User: The target is a DUF1330 domain-containing protein from Pseudomonadota, possibly just one domain of it: MAAWLVVTAHLKDREAFMSCGYAQAAADALISYGGTYVVRAPGGTVLEGEGKDGGSIVVSEWPDRAAALAFWNSPEYSSAKVLREGLADITVTLVGT

The starting antibody Fv is: VH: QVQLQESGPGLVKPSETLSLTCTVSGFSDSYYAIHWVRQAPGKGLEWLGVIQSSRSTYYNTPFTSRLTISVDTSKNQFSLKLSSVTAADTAVYYCARQGSGGLVHWGQGTLVTVSS VL: EIVLTQSPDFQSVTPKEKVTITCRASQSVGSGLHWYQQKPDQSPKLLIKHASVLLSGIPSRFSGSGSGTDFTLTINSLEAEDAATYYCQQNFHLQWTFGQGTKLEIK

Structure prediction before any mutation:
């Protein structure tokens, strides 16, 4: 079985977010910890519910929840996360086993 | 389809630098990683390190002082340099592309012999 | 460093036998354990990812099981073409490691 980290991001300051270095630093950490991107897509359309259009969706695949959490709690990702503080509204959901 | 090919000299003298190139084709991913793995004659596989599309590198701990992995993205060419070689560095050297679950695409390997 | 110890190192096998190879990790690697086949004079080939998921094109006689520290690769009815060396490999921890290998030969 696999696990997935599902990220929805709404950018507050697109130019600052794109230039802060978060996306590359996060990708480096994710790949180093054995993750694989399966979705990276902007411009989400909400078809039902009270979500907000225009969100970016990022989904990564992991062998299991423990692997995804090792990445999420890693020093490398923690450092990357600081770069994006205040620049986006982020929701991250871990699913699978 | 993804293809990898290693190239470089087959013979290197002790104390010199081993230098190899891996040419990669057939993929267009924005984020990728190329690994180097070697196999001494009659022995198992040994992970050397990885370079990512960002040029970030991670090396297996015993090699951190001698190993350099680099990339020329305009040519999709990846390089491995291992300094101060000894006979213990004689091996088949592979480059491989990371996919889901590990190393999905491998080159054919190139034998490097370290000998006087 | 995570050490992966395979057993046995070598096994002489007869076609149609069931073959079991084990891999034990010195620390938990979750399901971040993968199996490779390497035939003589060939590059390794990924067979099984995430402990138990067969890659496309791999015969169904191959299976993998386990999580944490103890893993098993099984060949349920060995064929002559399965003579090869098998390696486990983990990428749960940043320093990727391989097991020492298990060589299968046809008797």
């Amino acid at each position: 079985m696999a696990a997935w980290l599902v990220v929805t991001a709404h950018l507050k300051d697109r130019e600052a977010f794109m230039s802060c270095g978060y996306a590359q630093a996060a990708a480096d950490a994710l790949i180093s910890y054995g993750g694989t991107y399966v979705v990276r897509a902007p411009g989400g359309t909400v078809l039902e519910g009270e979500g907000k259009d225009g969100g970016s969706i990022v989904v990564s695949e992991w062998p299991d929840r423990a692997a995804a959490l090792a990445f999420w709690n890693s020093p490398e990702y923690s450092s990357a996360k600081v770069l994006r503080e205040g620049l986006a509204d982020i929701t991250v959901t871990l699913v699978g086993t | 389809q993804v293809q990898l090919q290693e190239s470089g000299p087959g013979l290197v003298k002790p104390s010199e630098t081993l230098s190899l190139t891996c040419t990669v084709s057939g993929f267009s991913d924005s984020y990728y990683a190329i690994h180097w793995v070697r196999q001494a004659p009659g022995k198992g596989l040994e992970w050397l390190g990885v370079i990512q599309s960002s040029r970030s590198t991670y090396y297996n701990t015993p090699f951190t002082s001698r190993l350099t992995i680099s990339v020329d993205t305009s040519k999709n060419q990846f390089s491995l340099k291992l300094s101060s070689v000894t006979a213990a560095d004689t091996a088949v050297y592979y480059c491989a592309r990371q996919g889901s679950g590990g190393l999905v695409h491998w080159g054919q390997g190139t034998l490097v012999t370290v000998s006087s | 460093e995570i050490v992966l110890t395979q057993s046995p190192d070598f096994q002489s096998v007869t076609p149609k036998e069931k073959v079991t190879i084990t891999c034990r990790a010195s620390q938990s690697v979750g399901s971040g354990l993968h199996w490779y086949q390497q035939k003589p004079d060939q590059s390794p080939k990924l067979l099984i990812k995430h402990a138990s998921v067969l890659l496309s094109g791999i015969p169904s006689r191959f299976s993998g099981s386990g999580s944490g520290t103890d893993f098993t690769l099984t060949i349920n009815s060995l064929e002559a073409e399965d003579a090869a060396t098998y390696y486990c490999q983990q990428n749960f921890h940043l320093q990727w490691t391989f097991g020492q290998g298990t060589k299968l030969e046809i008797k």

Where does it sit on the target?

Advisor: The site spans a helix carrying target Gln24, Asp28, Ile31 and Ser32, strand residues including Thr36 and Glu61, and a loop with Pro63 and Asp64. All structures and outcomes here are computed predictions, with no binding measurements behind them. Numbering runs sequentially along each chain, without an antibody numbering scheme.

User: What happens with glutamine in place of heavy-chain Tyr31 and valine in place of heavy-chain Gln98?

Advisor: The variant ranks far lower than the start, which remains the working design. Tyr31 in CDR-H1 rests against target Gln24, Ala27 and Arg40, while Gln98 in CDR-H3 hydrogen-bonds to the backbone of target Ile31. The variant has no reliable placement. Losing the aromatic surface, the bonding amide or both could be responsible.

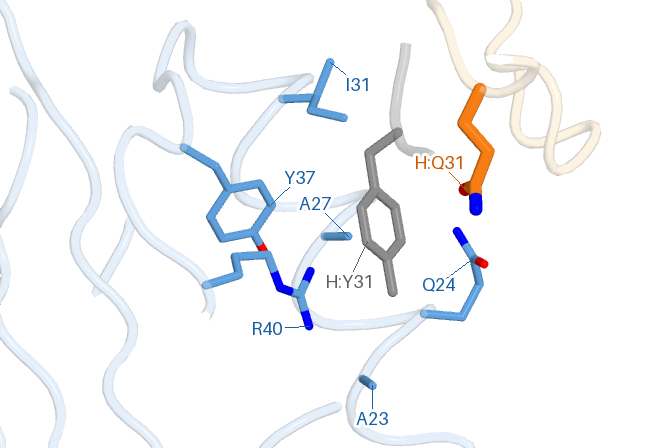
Glutamine (orange) in place of heavy-chain Tyr31 (gray), overlaid on the earlier pose near target Gln24, Ala27 and Arg40 (blue). Only one of the repeated predictions is pictured each time, with dashes for its possible hydrogen bonds; the text counts only contacts that most of the models share.

User: And tyrosine in place of light-chain His50?

Advisor: It scores below the working design. His50 in CDR-L2 lies against target Pro63. With tyrosine the complex is too uncertain for contacts to explain the drop.

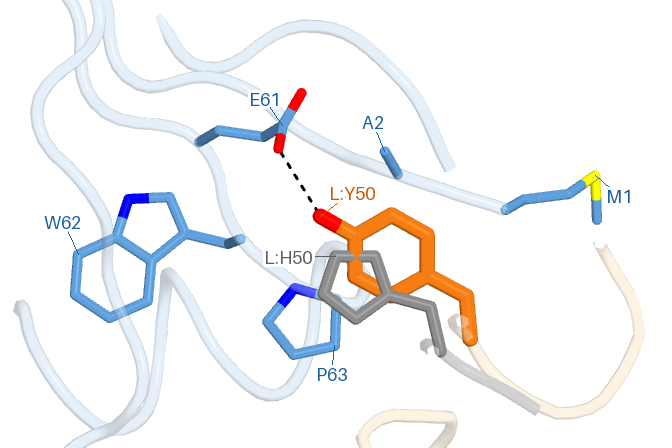
Tyrosine in place of light-chain His50, with target Glu61, Trp62 and Pro63.

User: What about leucine in place of heavy-chain Gln52 and glutamine in place of light-chain His50?

Advisor: Predicted binding is far weaker. Gln52 in CDR-H2 hydrogen-bonds to the target's Asp28 backbone and Ser32, and touches its Ile31. Leucine's side chain cannot make those bonds, but the histidine ring on target Pro63 goes too, and no dependable pose shows which loss matters.

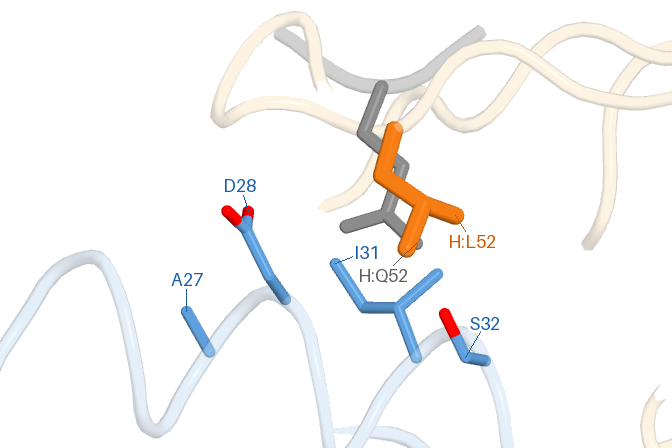
Leucine in place of heavy-chain Gln52, overlaid on the earlier pose near target Asp28, Ile31 and Ser32.

User: How does threonine in place of heavy-chain Ser56 fare with lysine in place of light-chain Gly30?

Advisor: This step is predicted to be very harmful. Ser56 in CDR-H2 hydrogen-bonds to target Asp28, and Gly30 in CDR-L1 grazes target Asp64. Both substitutions add bulk, but the new contacts are uncertain and neither can be blamed alone.

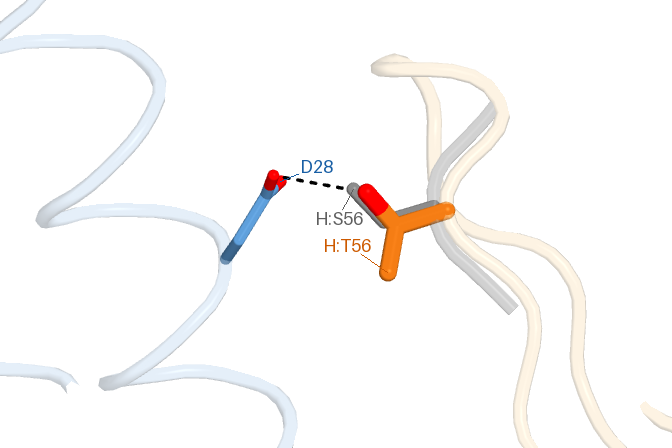
Threonine in place of heavy-chain Ser56, with target Asp28.

User: And serine in place of heavy-chain Gly99, with glycine in place of light-chain Ser31?

Advisor: Predicted affinity is much lower. Gly99 in CDR-H3 just reaches target Thr36. Ser31 in CDR-L1 sits against target Pro63 and Asp64, bonding to the latter through both backbone and side chain. Removing that hydroxyl or restricting CDR-H3 might hurt, though the variant cannot be placed reliably.

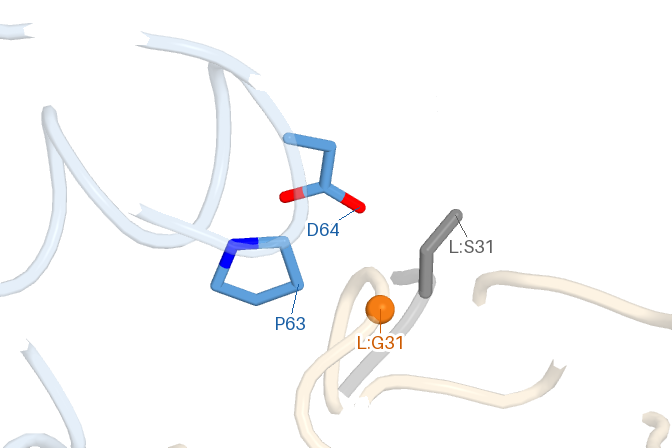
Glycine in place of light-chain Ser31, with target Pro63 and Asp64.

User: What does glutamine in place of light-chain Leu94 do?

Advisor: It ranks about level, so the working design stays. Leu94 in CDR-L3 touches target Ser32. Glutamine keeps that contact and adds a hydrogen bond, but heavy-chain Gln52 loses its bond to the same serine. The two effects may cancel.

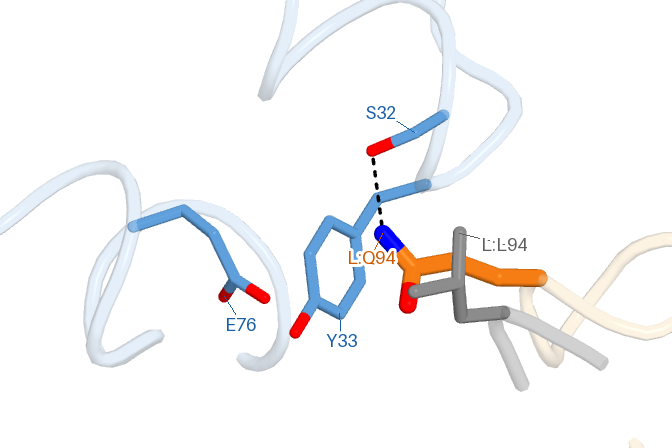
Glutamine in place of light-chain Leu94, with target Ser32, Tyr33 and Glu76.

User: What about threonine in place of both heavy-chain Ser53 and Ser54?

Advisor: The pair scores far below the working design. In CDR-H2, Ser53 brushes target Gln24, while Ser54 rests on it and hydrogen-bonds to target Asp28. Threonine keeps the hydroxyl, but an added methyl might disturb Ser54's fit. Without a trustworthy pose, that remains a guess.

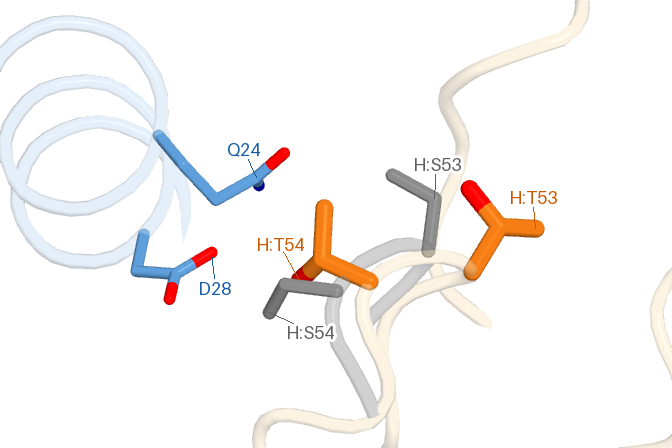
Threonine in place of heavy-chain Ser53 and Ser54, overlaid on the earlier pose near target Gln24 and Asp28.

User: And histidine in place of heavy-chain Gln52, with leucine in place of heavy-chain Ser53?

Advisor: Predicted binding is weaker. Histidine may be unable to match glutamine's bonds to target Asp28 and Ser32, and leucine adds a large nonpolar group near target Gln24. The new arrangement is uncertain, so the cause stays open.

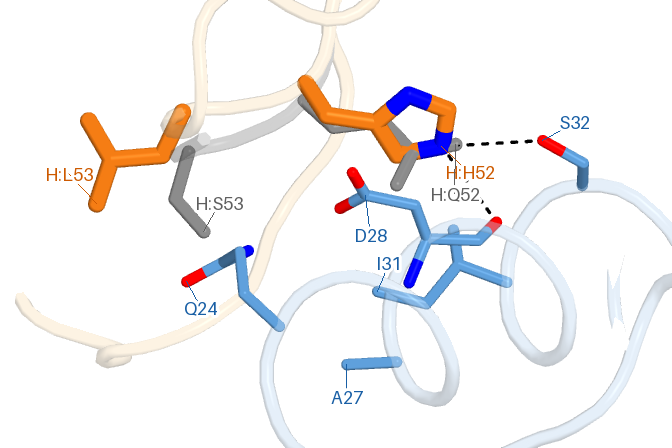
Histidine in place of heavy-chain Gln52 and leucine in place of heavy-chain Ser53, with target Gln24, Asp28 and Ser32.

User: How about tryptophan in place of heavy-chain Tyr32 and lysine in place of light-chain His50?

Advisor: This step ranks far lower. Tyr32 in CDR-H1 has only a glancing contact with target Ile31, and His50 leans on target Pro63. A bulkier ring at one site or a flexible charged chain at the other could fit poorly, but no clear pose emerges.

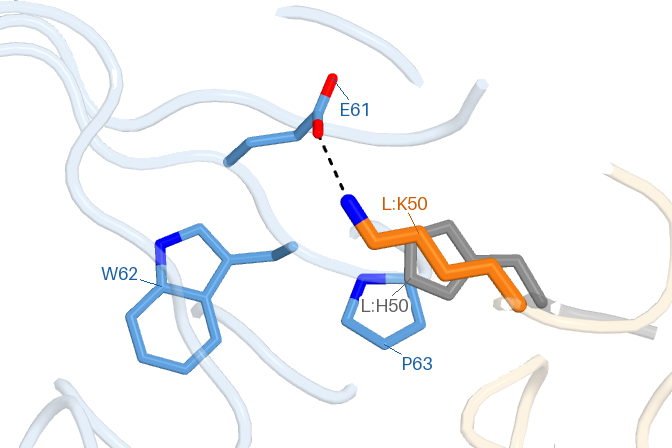
Lysine in place of light-chain His50, with target Glu61, Trp62 and Pro63.

User: And threonine in place of heavy-chain Ala33, with serine in place of light-chain Leu94?

Advisor: Together they are predicted to be very harmful. Ala33 in CDR-H1 skims target Ile31 and may have little room to grow, while serine may be too short to replace leucine against target Ser32. The prediction is too uncertain to check either idea.

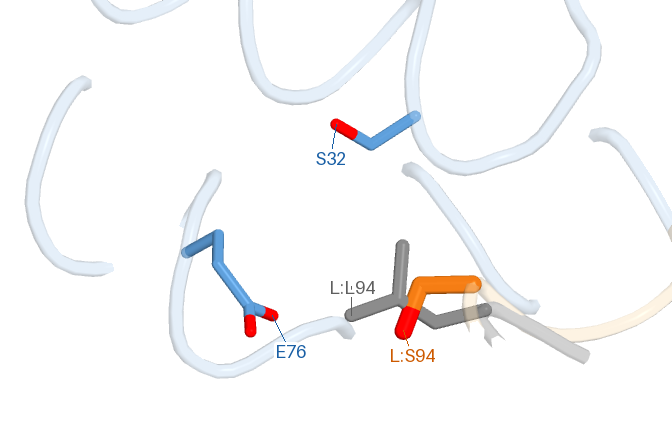
Serine in place of light-chain Leu94, overlaid on the earlier pose near target Ser32 and Glu76.

User: What of phenylalanine in place of heavy-chain Tyr31 and tyrosine in place of heavy-chain Gln52?

Advisor: Predicted affinity is far lower, so the start is still the working design. Phenylalanine keeps the ring that meets target Gln24 and Ala27 but drops its hydroxyl. Tyrosine puts a large ring where an amide bonds to the target helix. Crowding there is plausible, though neither substitution is isolated and the placement is unreliable.

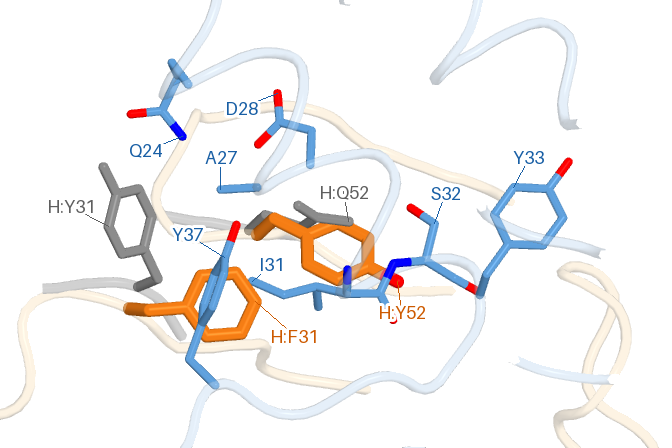
Phenylalanine in place of heavy-chain Tyr31 and tyrosine in place of heavy-chain Gln52, overlaid on the earlier pose near target Gln24, Asp28 and Ser32.

User: And threonine in place of both heavy-chain Ser53 and Ser56?

Advisor: This variant ranks higher and becomes the working design. Thr56 keeps the hydrogen bond to target Asp28, while Thr53 gives up serine's faint touch on target Gln24. Elsewhere, heavy-chain Ser100 gains a backbone hydrogen bond to target Thr36, heavy-chain Tyr31 leaves target Arg40, and light-chain Phe92 leaves target Ala66, suggesting a small shift in seating.

Each threonine also appears in an earlier pair that ranks far lower. Those drops may therefore come from the partners, light-chain Lys30 and heavy-chain Thr54, or from the particular combinations.

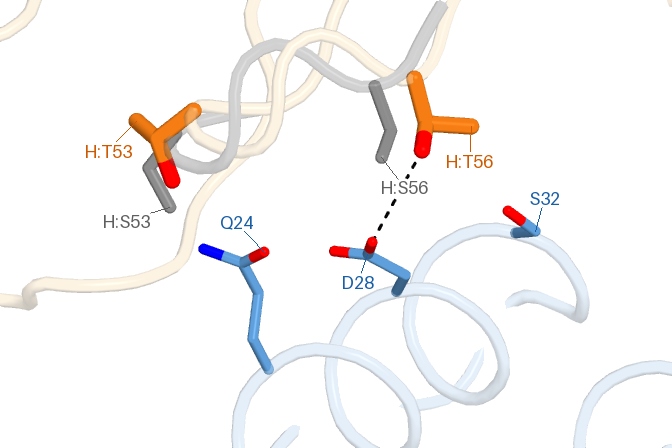
Threonine in place of heavy-chain Ser53 and Ser56, with target Gln24, Asp28 and Ser32.

User: What about glutamate in place of heavy-chain Tyr58 and tyrosine in place of light-chain His50?

Advisor: Predicted binding is stronger, and both substitutions carry forward. Tyr58 in CDR-H2 touches and hydrogen-bonds to target Ser32, whereas glutamate makes no lasting contact. His50 now meets target Glu61 and Pro63. Tyrosine covers these plus target Ala2 and Trp62, and hydrogen-bonds to Glu61. Heavy-chain Ser100 loses its bond to target Thr36.

The broader ring and its hydroxyl plausibly suit this patch. Yet the same tyrosine alone scores below the start, so any benefit seems to depend on Glu58, the threonines or both.

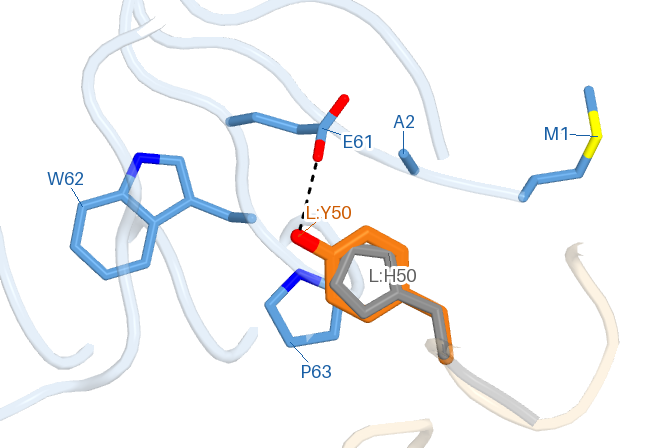
Tyrosine in place of light-chain His50, with target Ala2, Glu61, Trp62 and Pro63.

User: And methionine in place of heavy-chain Gln52, with histidine in place of light-chain Tyr50?

Advisor: The pair scores below the working design. Methionine lies against target Asp28, Ile31 and Ser32 without glutamine's hydrogen bonds. Histidine still touches target Glu61 and Pro63, but loses the Glu61 bond and the reach to target Ala2 and Trp62. Either set of losses could contribute.

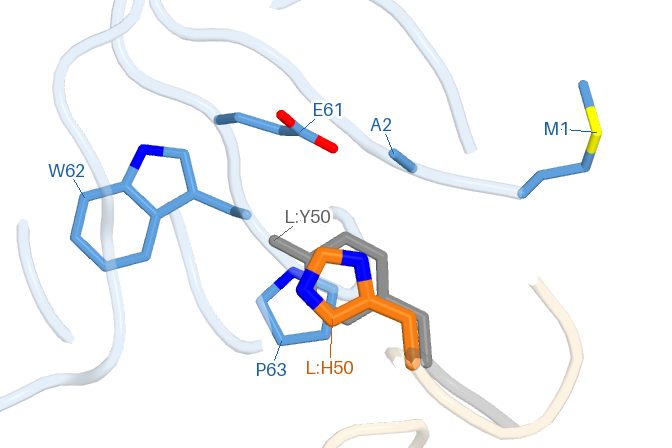
Histidine in place of light-chain Tyr50, with target Ala2, Glu61, Trp62 and Pro63.

User: What does glutamine in place of light-chain Leu94 do in this working design?

Advisor: Predicted affinity is higher, and the substitution is kept. Both side chains simply rest against target Ser32, so the contacts do not explain the gain. The same substitution is neutral in the starting design, which suggests that its value depends on the surrounding residues.

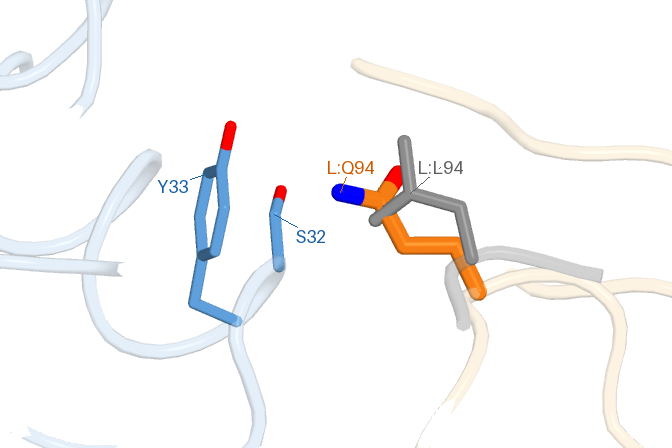
Glutamine in place of light-chain Leu94, with target Ser32 and Tyr33.

User: And methionine in place of heavy-chain Gln52 by itself?

Advisor: It is predicted to be harmful, so glutamine stays. Gln52 here hydrogen-bonds to target Ser32 and to both the backbone and side chain of target Asp28. Methionine touches both residues without bonding and loses target Ile31, while heavy-chain Thr56 loses its packing against target Asp28. Methionine is of similar length, so the amide is probably what matters, consistent with every other replacement at this position.

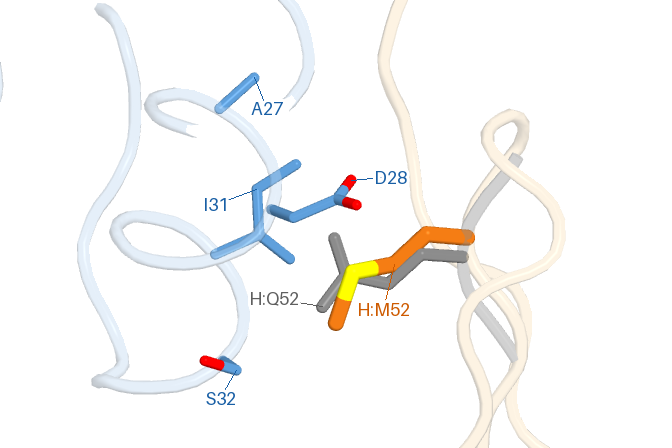
Methionine in place of heavy-chain Gln52, with target Asp28, Ile31 and Ser32.

User: How about leucine in place of heavy-chain Ala33 and proline in place of light-chain Ser31?

Advisor: This step ranks far lower and is not kept. Ser31 rests on target Pro63 and bonds through its backbone to target Asp64. Proline has no backbone NH to donate, and leucine may crowd the spot where alanine grazes target Ile31. With no credible pose, both reasons are inferences.

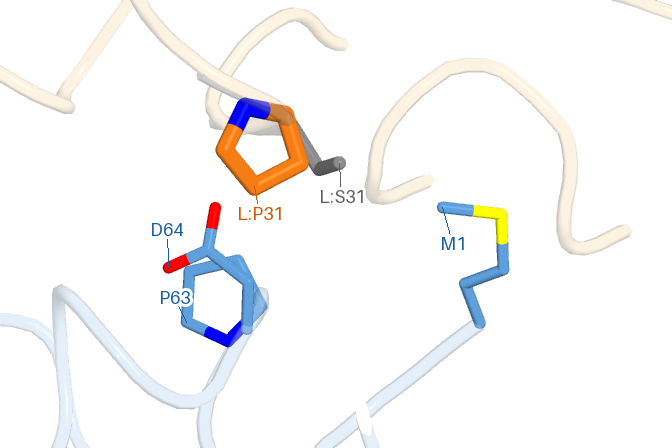
Proline in place of light-chain Ser31, overlaid on the earlier pose near target Pro63 and Asp64.

User: Which design ranks highest overall?

Advisor: It is the working design with heavy-chain Thr53, Thr56 and Glu58 and light-chain Tyr50 and Gln94. It scores far above the start, and its interface is predicted with moderate confidence.

Its sequences are: VH: QVQLQESGPGLVKPSETLSLTCTVSGFSDSYYAIHWVRQAPGKGLEWLGVIQTSRTTEYNTPFTSRLTISVDTSKNQFSLKLSSVTAADTAVYYCARQGSGGLVHWGQGTLVTVSS VL: EIVLTQSPDFQSVTPKEKVTITCRASQSVGSGLHWYQQKPDQSPKLLIKYASVLLSGIPSRFSGSGSGTDFTLTINSLEAEDAATYYCQQNFHQQWTFGQGTKLEIK

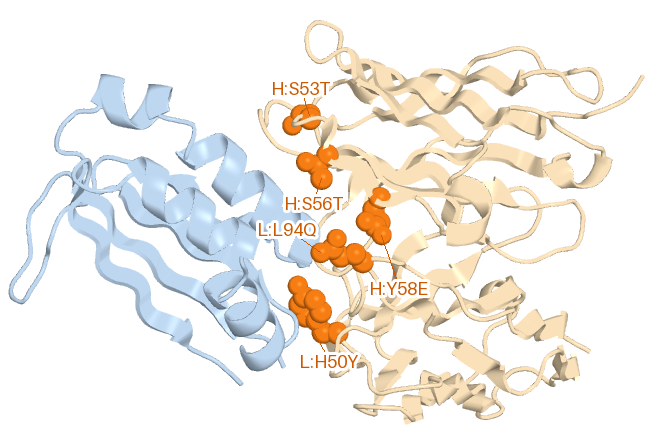
The final complex, with the target pale blue, the binder pale orange and the side chains that differ from the start as orange spheres.

User: What does this target want from a binder?

Advisor: Along the target helix, the predictions favor polar side chains around Asp28 and Ser32. The clearest case is the amide of heavy-chain Gln52, joined by the small hydroxyl side chains of heavy-chain Ser54 and Thr56 at target Asp28. Heavy-chain Tyr31 lays a ring on target Ala23, Gln24 and Ala27, and heavy-chain Gln98 bonds to the backbone of target Ile31.

At target Glu61, they favor hydrogen-bond donors and a positive charge: heavy-chain Ser100, light-chain Tyr50 and a salt bridge from light-chain framework Lys49. Light-chain Ser31 adds a backbone bond to target Asp64. Light-chain Tyr50, and light-chain Gln94 beside target Ser32, are favored only alongside other substitutions.

The predictions argue against replacing heavy-chain Gln52. Less firmly, because the evidence comes from pairs, they disfavor enlarging heavy-chain Ala33 or Ser54, changing heavy-chain Tyr31 or Gln98, and putting glycine or proline in place of light-chain Ser31.